Binding this site on an alpha/beta fold hydrolase from Streptomycetaceae posed a twofold chemical problem. An exposed strand offered backbone groups in need of hydrogen-bond partners, while the largely nonpolar surfaces around it called for side chains of matching shape.

Target sequence: MPALHHLLTSDADIAFWDEGEGDAVLLVHGSFGADWFAPLAGLLPGLRVVRTHRAGYGRSRDRSGRLSVTGHTRHLAEVLGAQGIGQAHVVGHSTGGTHALQLAAAHPGIVRSMVLVEAALP

Starting minibinder: DELWKEIGAQVYDFLSKRSDDKKKPGEKIPVLIIRSADDDQPLLRAIVENFKKRADNGDVRIYIILLD

Computed backbone of the complex, before any changes:
């Protein structure tokens, strides 16, 4: 069973998994379910897979009640930083694709490549 | 299920080909867009243009895969 981790931020409690070794891949779910990417995490051998639950979804808690797209994006950068990851591939679904794009824009150099699955237009 | 078999294969193939190198300054970010084959051409065009507009100085290279 993958070990569940928690990162306490200024405004949230972010649940995440960090499994495997190799180049890092961050999986960012959309609105259709916090565990939407769980099946993909097992299909990426030889990669280090980080999968989060956004604040207010699944096992994560939103402590502010006012989180924005910028706030959700900051949490992604904070999880990567807490895990010592300087650069990652990012896979986003639906609204998670919006957060992936914003992560690349707000943190130049942290995103190595992106996969956007049914991504919403911003 | 069958959806995850196909998505997983495409994602793995794309990422594994790009796991050897760190992104260099000025290098374009490779972006794989996976959409339904049912998406129409104006929607696909809008998606691509939106991504290009959000790319800093045209710093993305876009690949598109349509799934049944």
């Amino acid at each position: 069973m993958p070990a569940l981790h928690h990162l306490l931020t200024s405004d949230a409690d972010i649940a995440f998994w960090d499994e495997g070794e190799g180049d890092a891949v961050l999986l960012v779910h959309g609105s259709f379910g916090a565990d939407w990417f769980a099946p993909l995490a097992g299909l990426l051998p030889g990669l280090r897979v980080v999968r989060t639950h956004r604040a207010g979804y699944g096992r994560s808690r939103d402590r502010s009640g006012r989180l924005s797209v910028t706030g959700h994006t900051r949490h992604l950068a904070e999880v990567l930083g807490a895990q010592g990851i300087g650069q990652a591939h990012v896979v986003g679904h639906s609204t998670g694709g919006t957060h992936a794009l914003q992560l690349a824009a707000a943190h130049p150099g942290i995103v190595r490549s992106m996969v956007l699955v049914e991504a919403a237009l911003p | 299920d069958e959806l995850w078999k196909e998505i997983g294969a495409q994602v793995y193939d794309f990422l594994s080909k790009r796991s050897d190198d760190k992104k260099k300054p000025g290098e374009k970010i490779p972006v794989l867009i996976i959409r339904s084959a049912d998406d129409d051409q104006p929607l696909l065009r809008a998606i691509v243009e939106n991504f290009k507009k959000r790319a800093d100085n045209g710093d993305v290279r876009i690949y598109i895969i349509l799934l049944d």

All structures and binding effects described here came from computation, and none was measured.

The starting binder had two helices and two strands. Its first strand paired with target M114, L116 and E118 through backbone hydrogen bonds. Helix 1 covered a nonpolar patch that included target W36, F37 and L40, and helix 2 reached target L101 and L121. Each step mutated the current lead, meaning the best design up to that point.

Step 1 combined the loop mutations D20→R and I29→Q. Binder D20 had grazed target D23, and I29 had rested on target S113. With these mutations, affinity was predicted to decrease. R20 still only grazed D23, Q29 hydrogen-bonded to the backbone of target V111, and binder I34 lost contact with target V115. The new polar bond may not have repaid the lost packing.

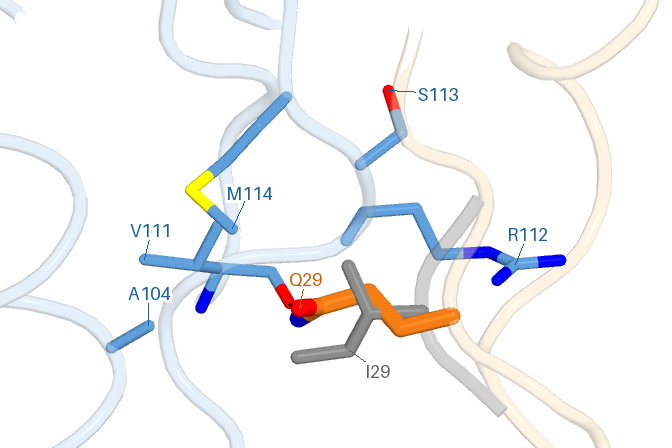
I29→Q with target A104, V111, R112, S113 and M114; close-ups show old side chains in gray, new ones in orange and target residues in blue. These views use one predicted model apiece and draw its polar contacts as dashes; the text counts only contacts that most of the models share.

Step 2 introduced I47→K and F51→Y in helix 2, where I47 had touched target L121 and F51 had lain against target L101 and L116. Predicted affinity improved, and this design became the current lead. The pose shifted, and neither new residue held a steady contact. Greater polarity on this face may have favored another docking arrangement, although the contacts did not explain the gain.

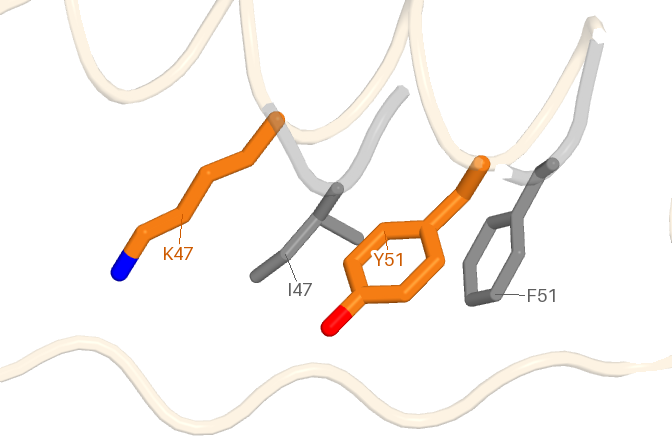
F51→Y and I47→K, with the old binder laid onto the new pose.

Step 3 made L15→F in helix 1 and L66→K in strand 2, where neither leucine had a stable partner. Under these mutations, computed affinity went down sharply. The pose shifted, with F15 meeting target W36, F37, H93 and V117 and K66 making no lasting contact. Added aromatic packing was therefore no guarantee of a better complex.

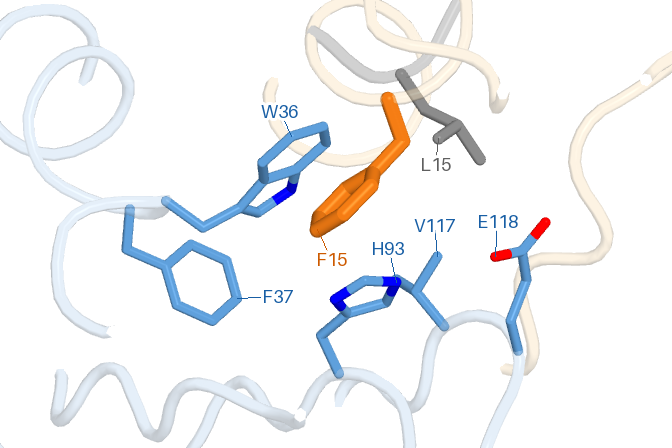
L15→F with target W36, F37, H93, V117 and E118.

Step 4 applied L3→M, Q41→M, E49→D and I62→E, all at positions without steady target contacts. Judged against the current lead, the set conferred diminished predicted binding. The new residues also stayed off the target, while binder L44 gained contact with target L121. The interface offered no clear reason, though a charge replacing I62 might have unsettled strand 2.

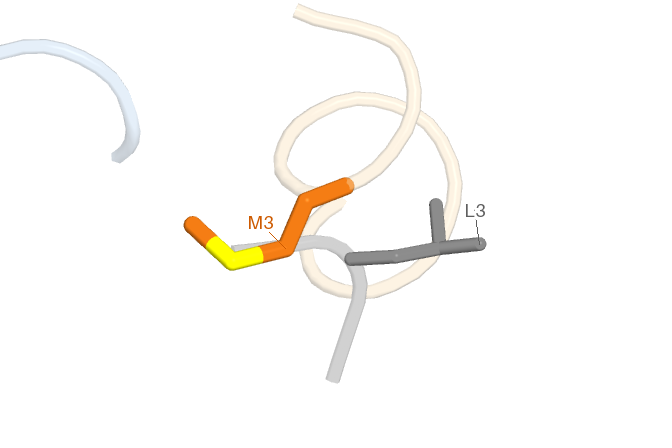
L3→M, with the old binder laid onto the new pose.

Step 5 brought together D1→S, K23→R, I33→V and L44→I, again replacing residues with no consistent target partner. With this set, affinity was expected to increase, and the design became the current lead, retaining K47 and Y51. The pose shifted, and I44, the only new residue to engage, settled against target A104 and A105. Binder V48 reached target L101, K52 reached target L121, and Q41 hydrogen-bonded to the backbone of target G109. In this arrangement strand 2 paired with the target strand. Better seating of helix 2 plausibly helped, but no mutation could be credited alone.

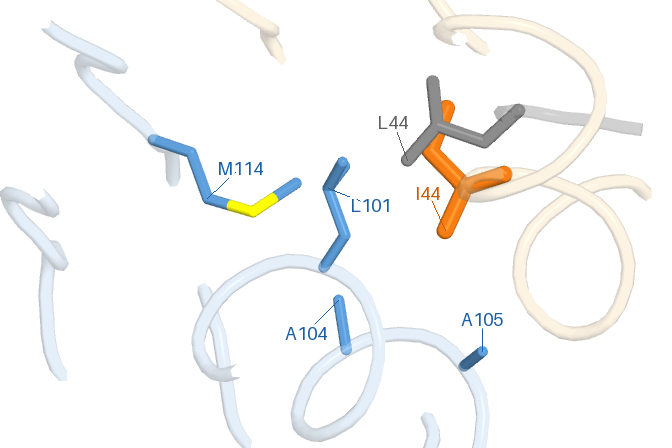
L44→I with target L101, A104, A105 and M114.

Step 6 comprised I7→E, R45→I, Y63→R and L67→E. Binder I7 had nestled among target V25, L47 and H89, and R45 had leaned on target L101. Y63 and L67 had paired with the backbones of target L116 and R112 and contacted L116 and V111, respectively. Predicted affinity worsened greatly. No reliable binding arrangement emerged, probably because charges were placed on several nonpolar contacts at once.

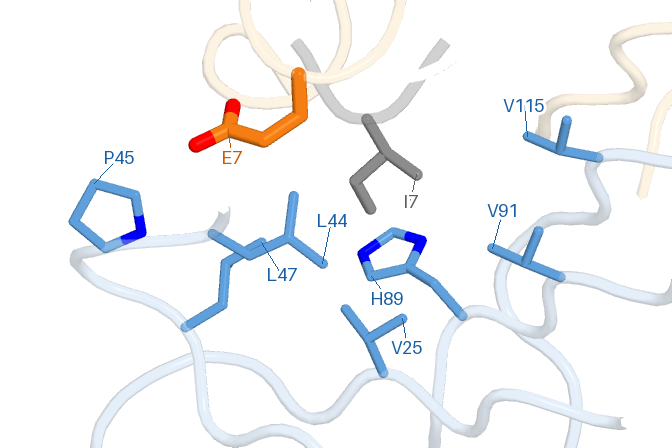
I7→E with target V25, L44, P45, L47, H89, V91 and V115.

Step 7 tested L15→E, R45→H, I65→V and L66→F. Binder L15 had touched target V117, R45 had met L101, and L66 had brushed R112 and S113. I65 had paired with the backbone of target M114 and covered M114 and L116. Under these mutations, modelled affinity fell steeply. The binder could not be placed with confidence. A carboxylate beside V117 and a shorter side chain over the target strand were both plausible liabilities.

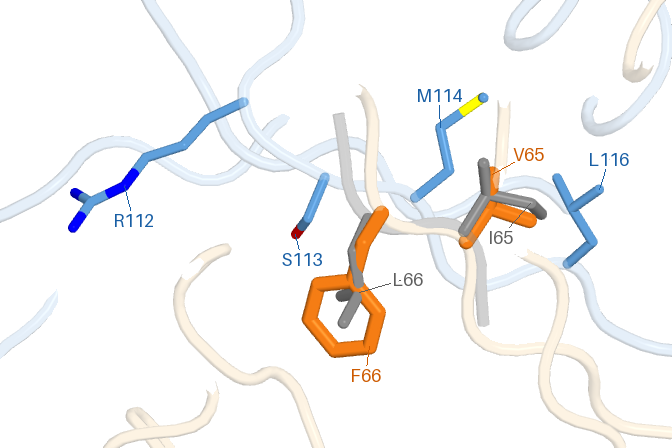
I65→V and L66→F with target R112, S113, M114 and L116.

Step 8 combined L3→Y, E49→Y, R61→H and I62→Y. Binder L3 had contacted target D23 and L47, E49 had skimmed L121 and P122, and I62 had skimmed V115 and L116. R61 had held target E118 through both backbone pairing and a salt bridge. Relative to the current lead, predicted binding was greatly diminished. The pose was left uncertain. Histidine, shorter and mostly neutral, would replace that salt bridge poorly, and the tyrosines may have added crowding.

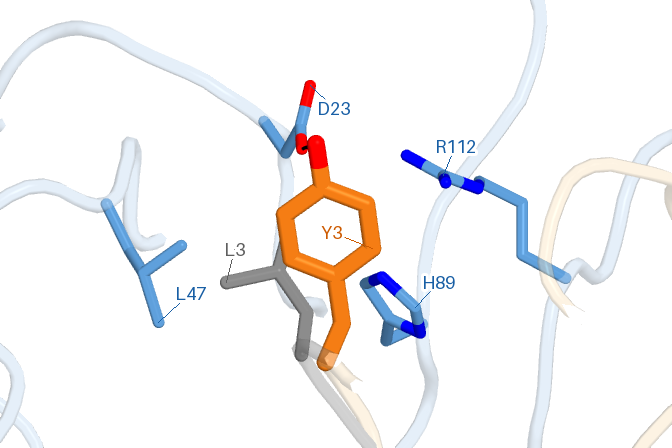
L3→Y with target D23, L47, H89 and R112.

Step 9 made K22→P and I29→L, at loop positions lacking steady target contacts. With this pair, affinity was predicted to decrease substantially. Neither new residue engaged, but helix 2 rearranged its contacts: I44 gained target L101 and M114, V48 moved from L101 to L121, and Q41 lost its bond to G109. Altered loop geometry may have been transmitted to the interface.

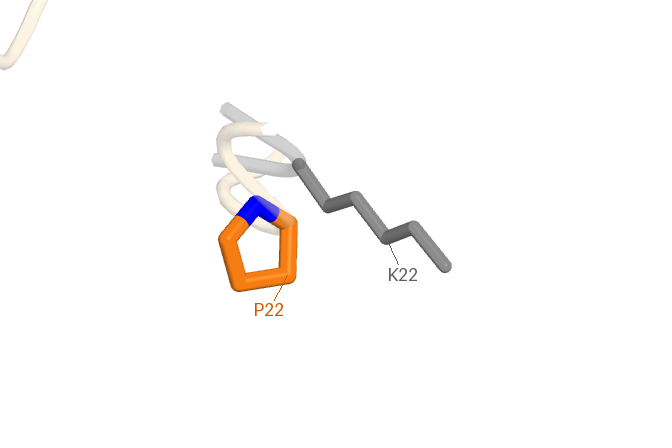
The binder mutation K22→P.

Step 10 introduced R18→H, A37→P, I65→V and L67→V. Binder R18 had lain against target W36, A37 had no regular partner, and I65 and L67 had paired with the target strand. Computed affinity worsened markedly. In a different pose, H18 only brushed target H89, R112 and S113, and the other new residues held no contact. Valine generally suits strands, so the lost pairing might have reflected reduced side-chain coverage or the accompanying mutations.

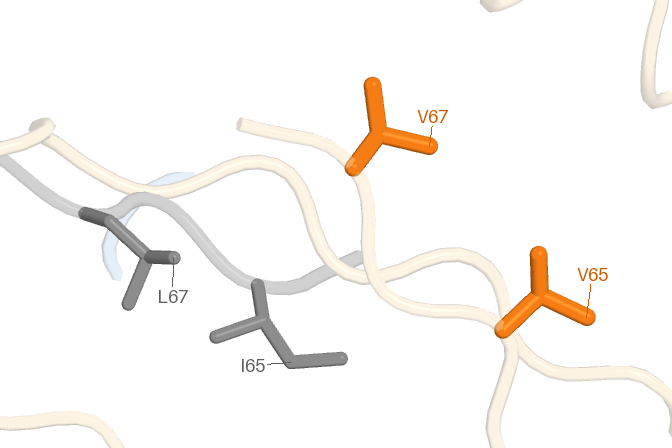
I65→V and L67→V, with the old binder laid onto the new pose.

Step 11 applied W4→Y, Q10→G, R18→K and P42→D. Binder Q10 and R18 had rested on target L44 and W36, respectively, while W4 had grazed H89 and S113, and P42 had grazed A105. Under this set, expected affinity dropped far below that of the current lead. The pose shifted, with Y4 meeting target P39, K18 just reaching R112, and G10 and D42 making no steady contact. Helix 2 lost its hold on target L101 and G109. Glycine may have weakened helix 1 as well as removing a contact.

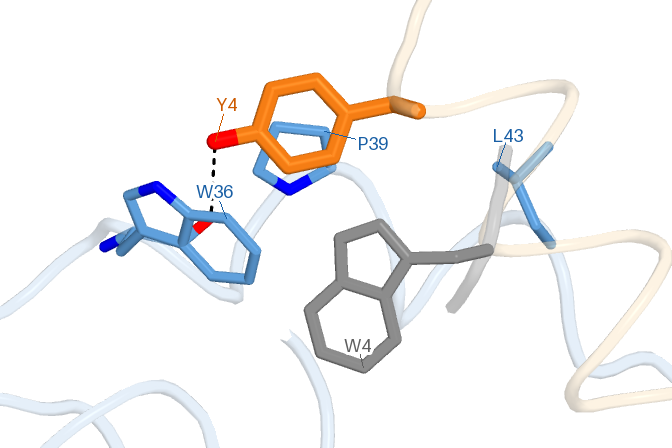
W4→Y with target W36, P39 and L43, the old binder laid onto the new pose.

Step 12 comprised W4→H, V48→I, E49→F and I65→M. Binder W4 and E49 had made only marginal contacts, whereas V48 had sat on target L101 and I65 on M114 and L116. Judged against the current lead, these mutations conferred much weaker predicted binding. No dependable pose was found. Positions 48 and 65 both remained nonpolar, suggesting that shape mattered too, though the other mutations could have contributed.

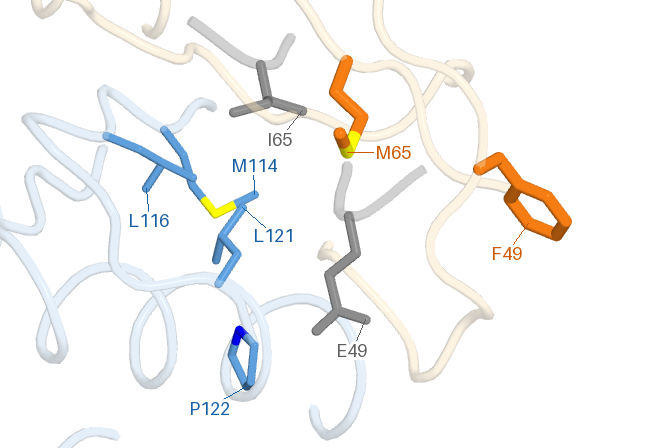
I65→M and E49→F with target M114, L116, L121 and P122, the variant laid onto the earlier design's pose.

Step 13 paired K22→P with R61→E. Binder K22 had been free of steady contacts, and R61 had formed the salt bridge to target E118. With these mutations, affinity was predicted to decrease. The binder docked differently, with P22 lightly touching target Q87 and E61 disengaged. Repulsion between the glutamates was a reasonable explanation, but P22 had also accompanied the loss in step 9.

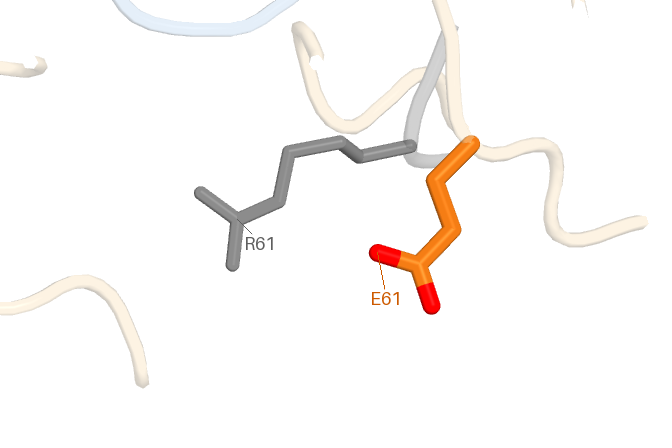
R61→E, with the old binder laid onto the new pose.

Step 14 tested R45→K, V48→S, K52→L and R61→I. Binder R45 and V48 had shared target L101, K52 had touched L121, and R61 had bound E118. Modelled affinity worsened considerably. The pose changed, and none of the replacements kept a stable contact. A small polar serine would cover L101 poorly, which may have helped dislodge helix 2.

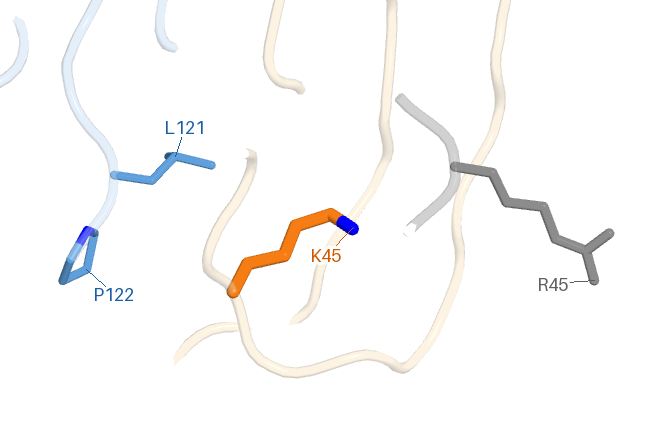
R45→K with target L121 and P122, the old binder laid onto the new pose.

Step 15 made R18→H, K52→A, Y63→K and I65→V. Binder R18 and K52 had contacted target W36 and L121, while Y63 and I65 had paired with the target strand and covered L116. Under these mutations, computed affinity went down. In another pose, H18 hydrogen-bonded to the backbone of target R112, and the other new residues were unengaged. Reduced nonpolar coverage of L116 may have undermined the pairing.

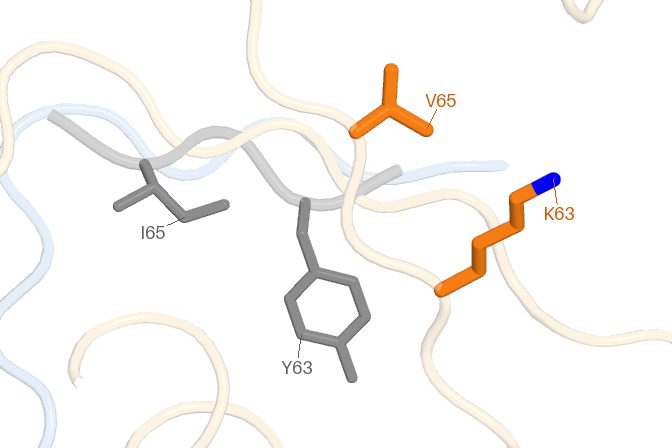
I65→V and Y63→K, with the old binder laid onto the new pose.

Step 16 combined F14→H, R18→Q, K52→M and R61→I. Binder F14 had lain among target W36, F37, P39 and L40, with R18 also on W36, K52 on L121 and R61 on E118. Against the current lead, the set conferred essentially no change in predicted binding, and it was not carried forward. The pose was different: H14 hydrogen-bonded to target S113 and touched V115, Q18 met H89 and S113, M52 covered L101, A104 and A105, and I61 had no steady partner. These contacts apparently offset the losses, suggesting that F14 and R61 served one pose without being universal requirements.

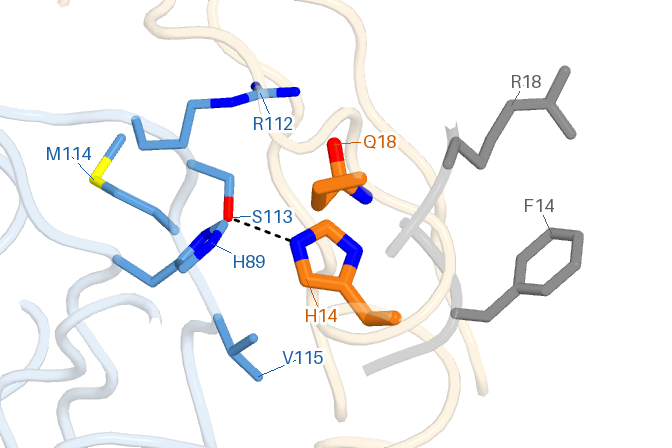
F14→H and R18→Q with target H89, R112, S113, M114 and V115, the old binder laid onto the new pose.

The best design overall came from step 5 and carried D1→S, K23→R, I33→V, L44→I, I47→K and F51→Y. It was predicted to bind far better than the starting design, with a confidently modelled interface.

Final sequence: SELWKEIGAQVYDFLSKRSDDKRKPGEKIPVLVIRSADDDQPLIRAKVENYKKRADNGDVRIYIILLD

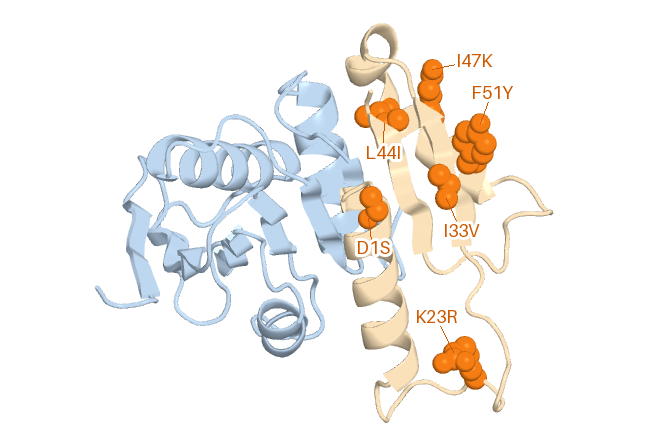
The whole final complex, with the target in pale blue, the binder in pale orange and side chains that differ from the start as orange spheres.

The predictions favored a binder strand paired along the target from R112 to E118, flanked by two helices. On that strand, substantial hydrophobic or aromatic side chains at Y63, I64, I65 and L67 covered target L116, V115, M114 and V111, while the positive R61 complemented E118. Helix 1 supplied aliphatic L3, I7, V11 and L15 for target L47, V25, V91, V115 and V117, and aromatic F14 for the W36 patch, with Q10 and R18 at the margins. Helix 2 placed branched I44 and V48 against target A104, A105 and L101, the long side chains of R45 and K52 against L101 and L121, and polar Q41 at the G109 backbone.

The predictions disfavored designs with charges at the nonpolar anchors, valine or methionine in place of I65, an acid opposite E118, glycine in helix 1 or proline at position 22. Because these mutations always came in groups, their individual costs remained inferences. What was favored was the fit of the whole pose, which could depend on residues that never steadily touched the target.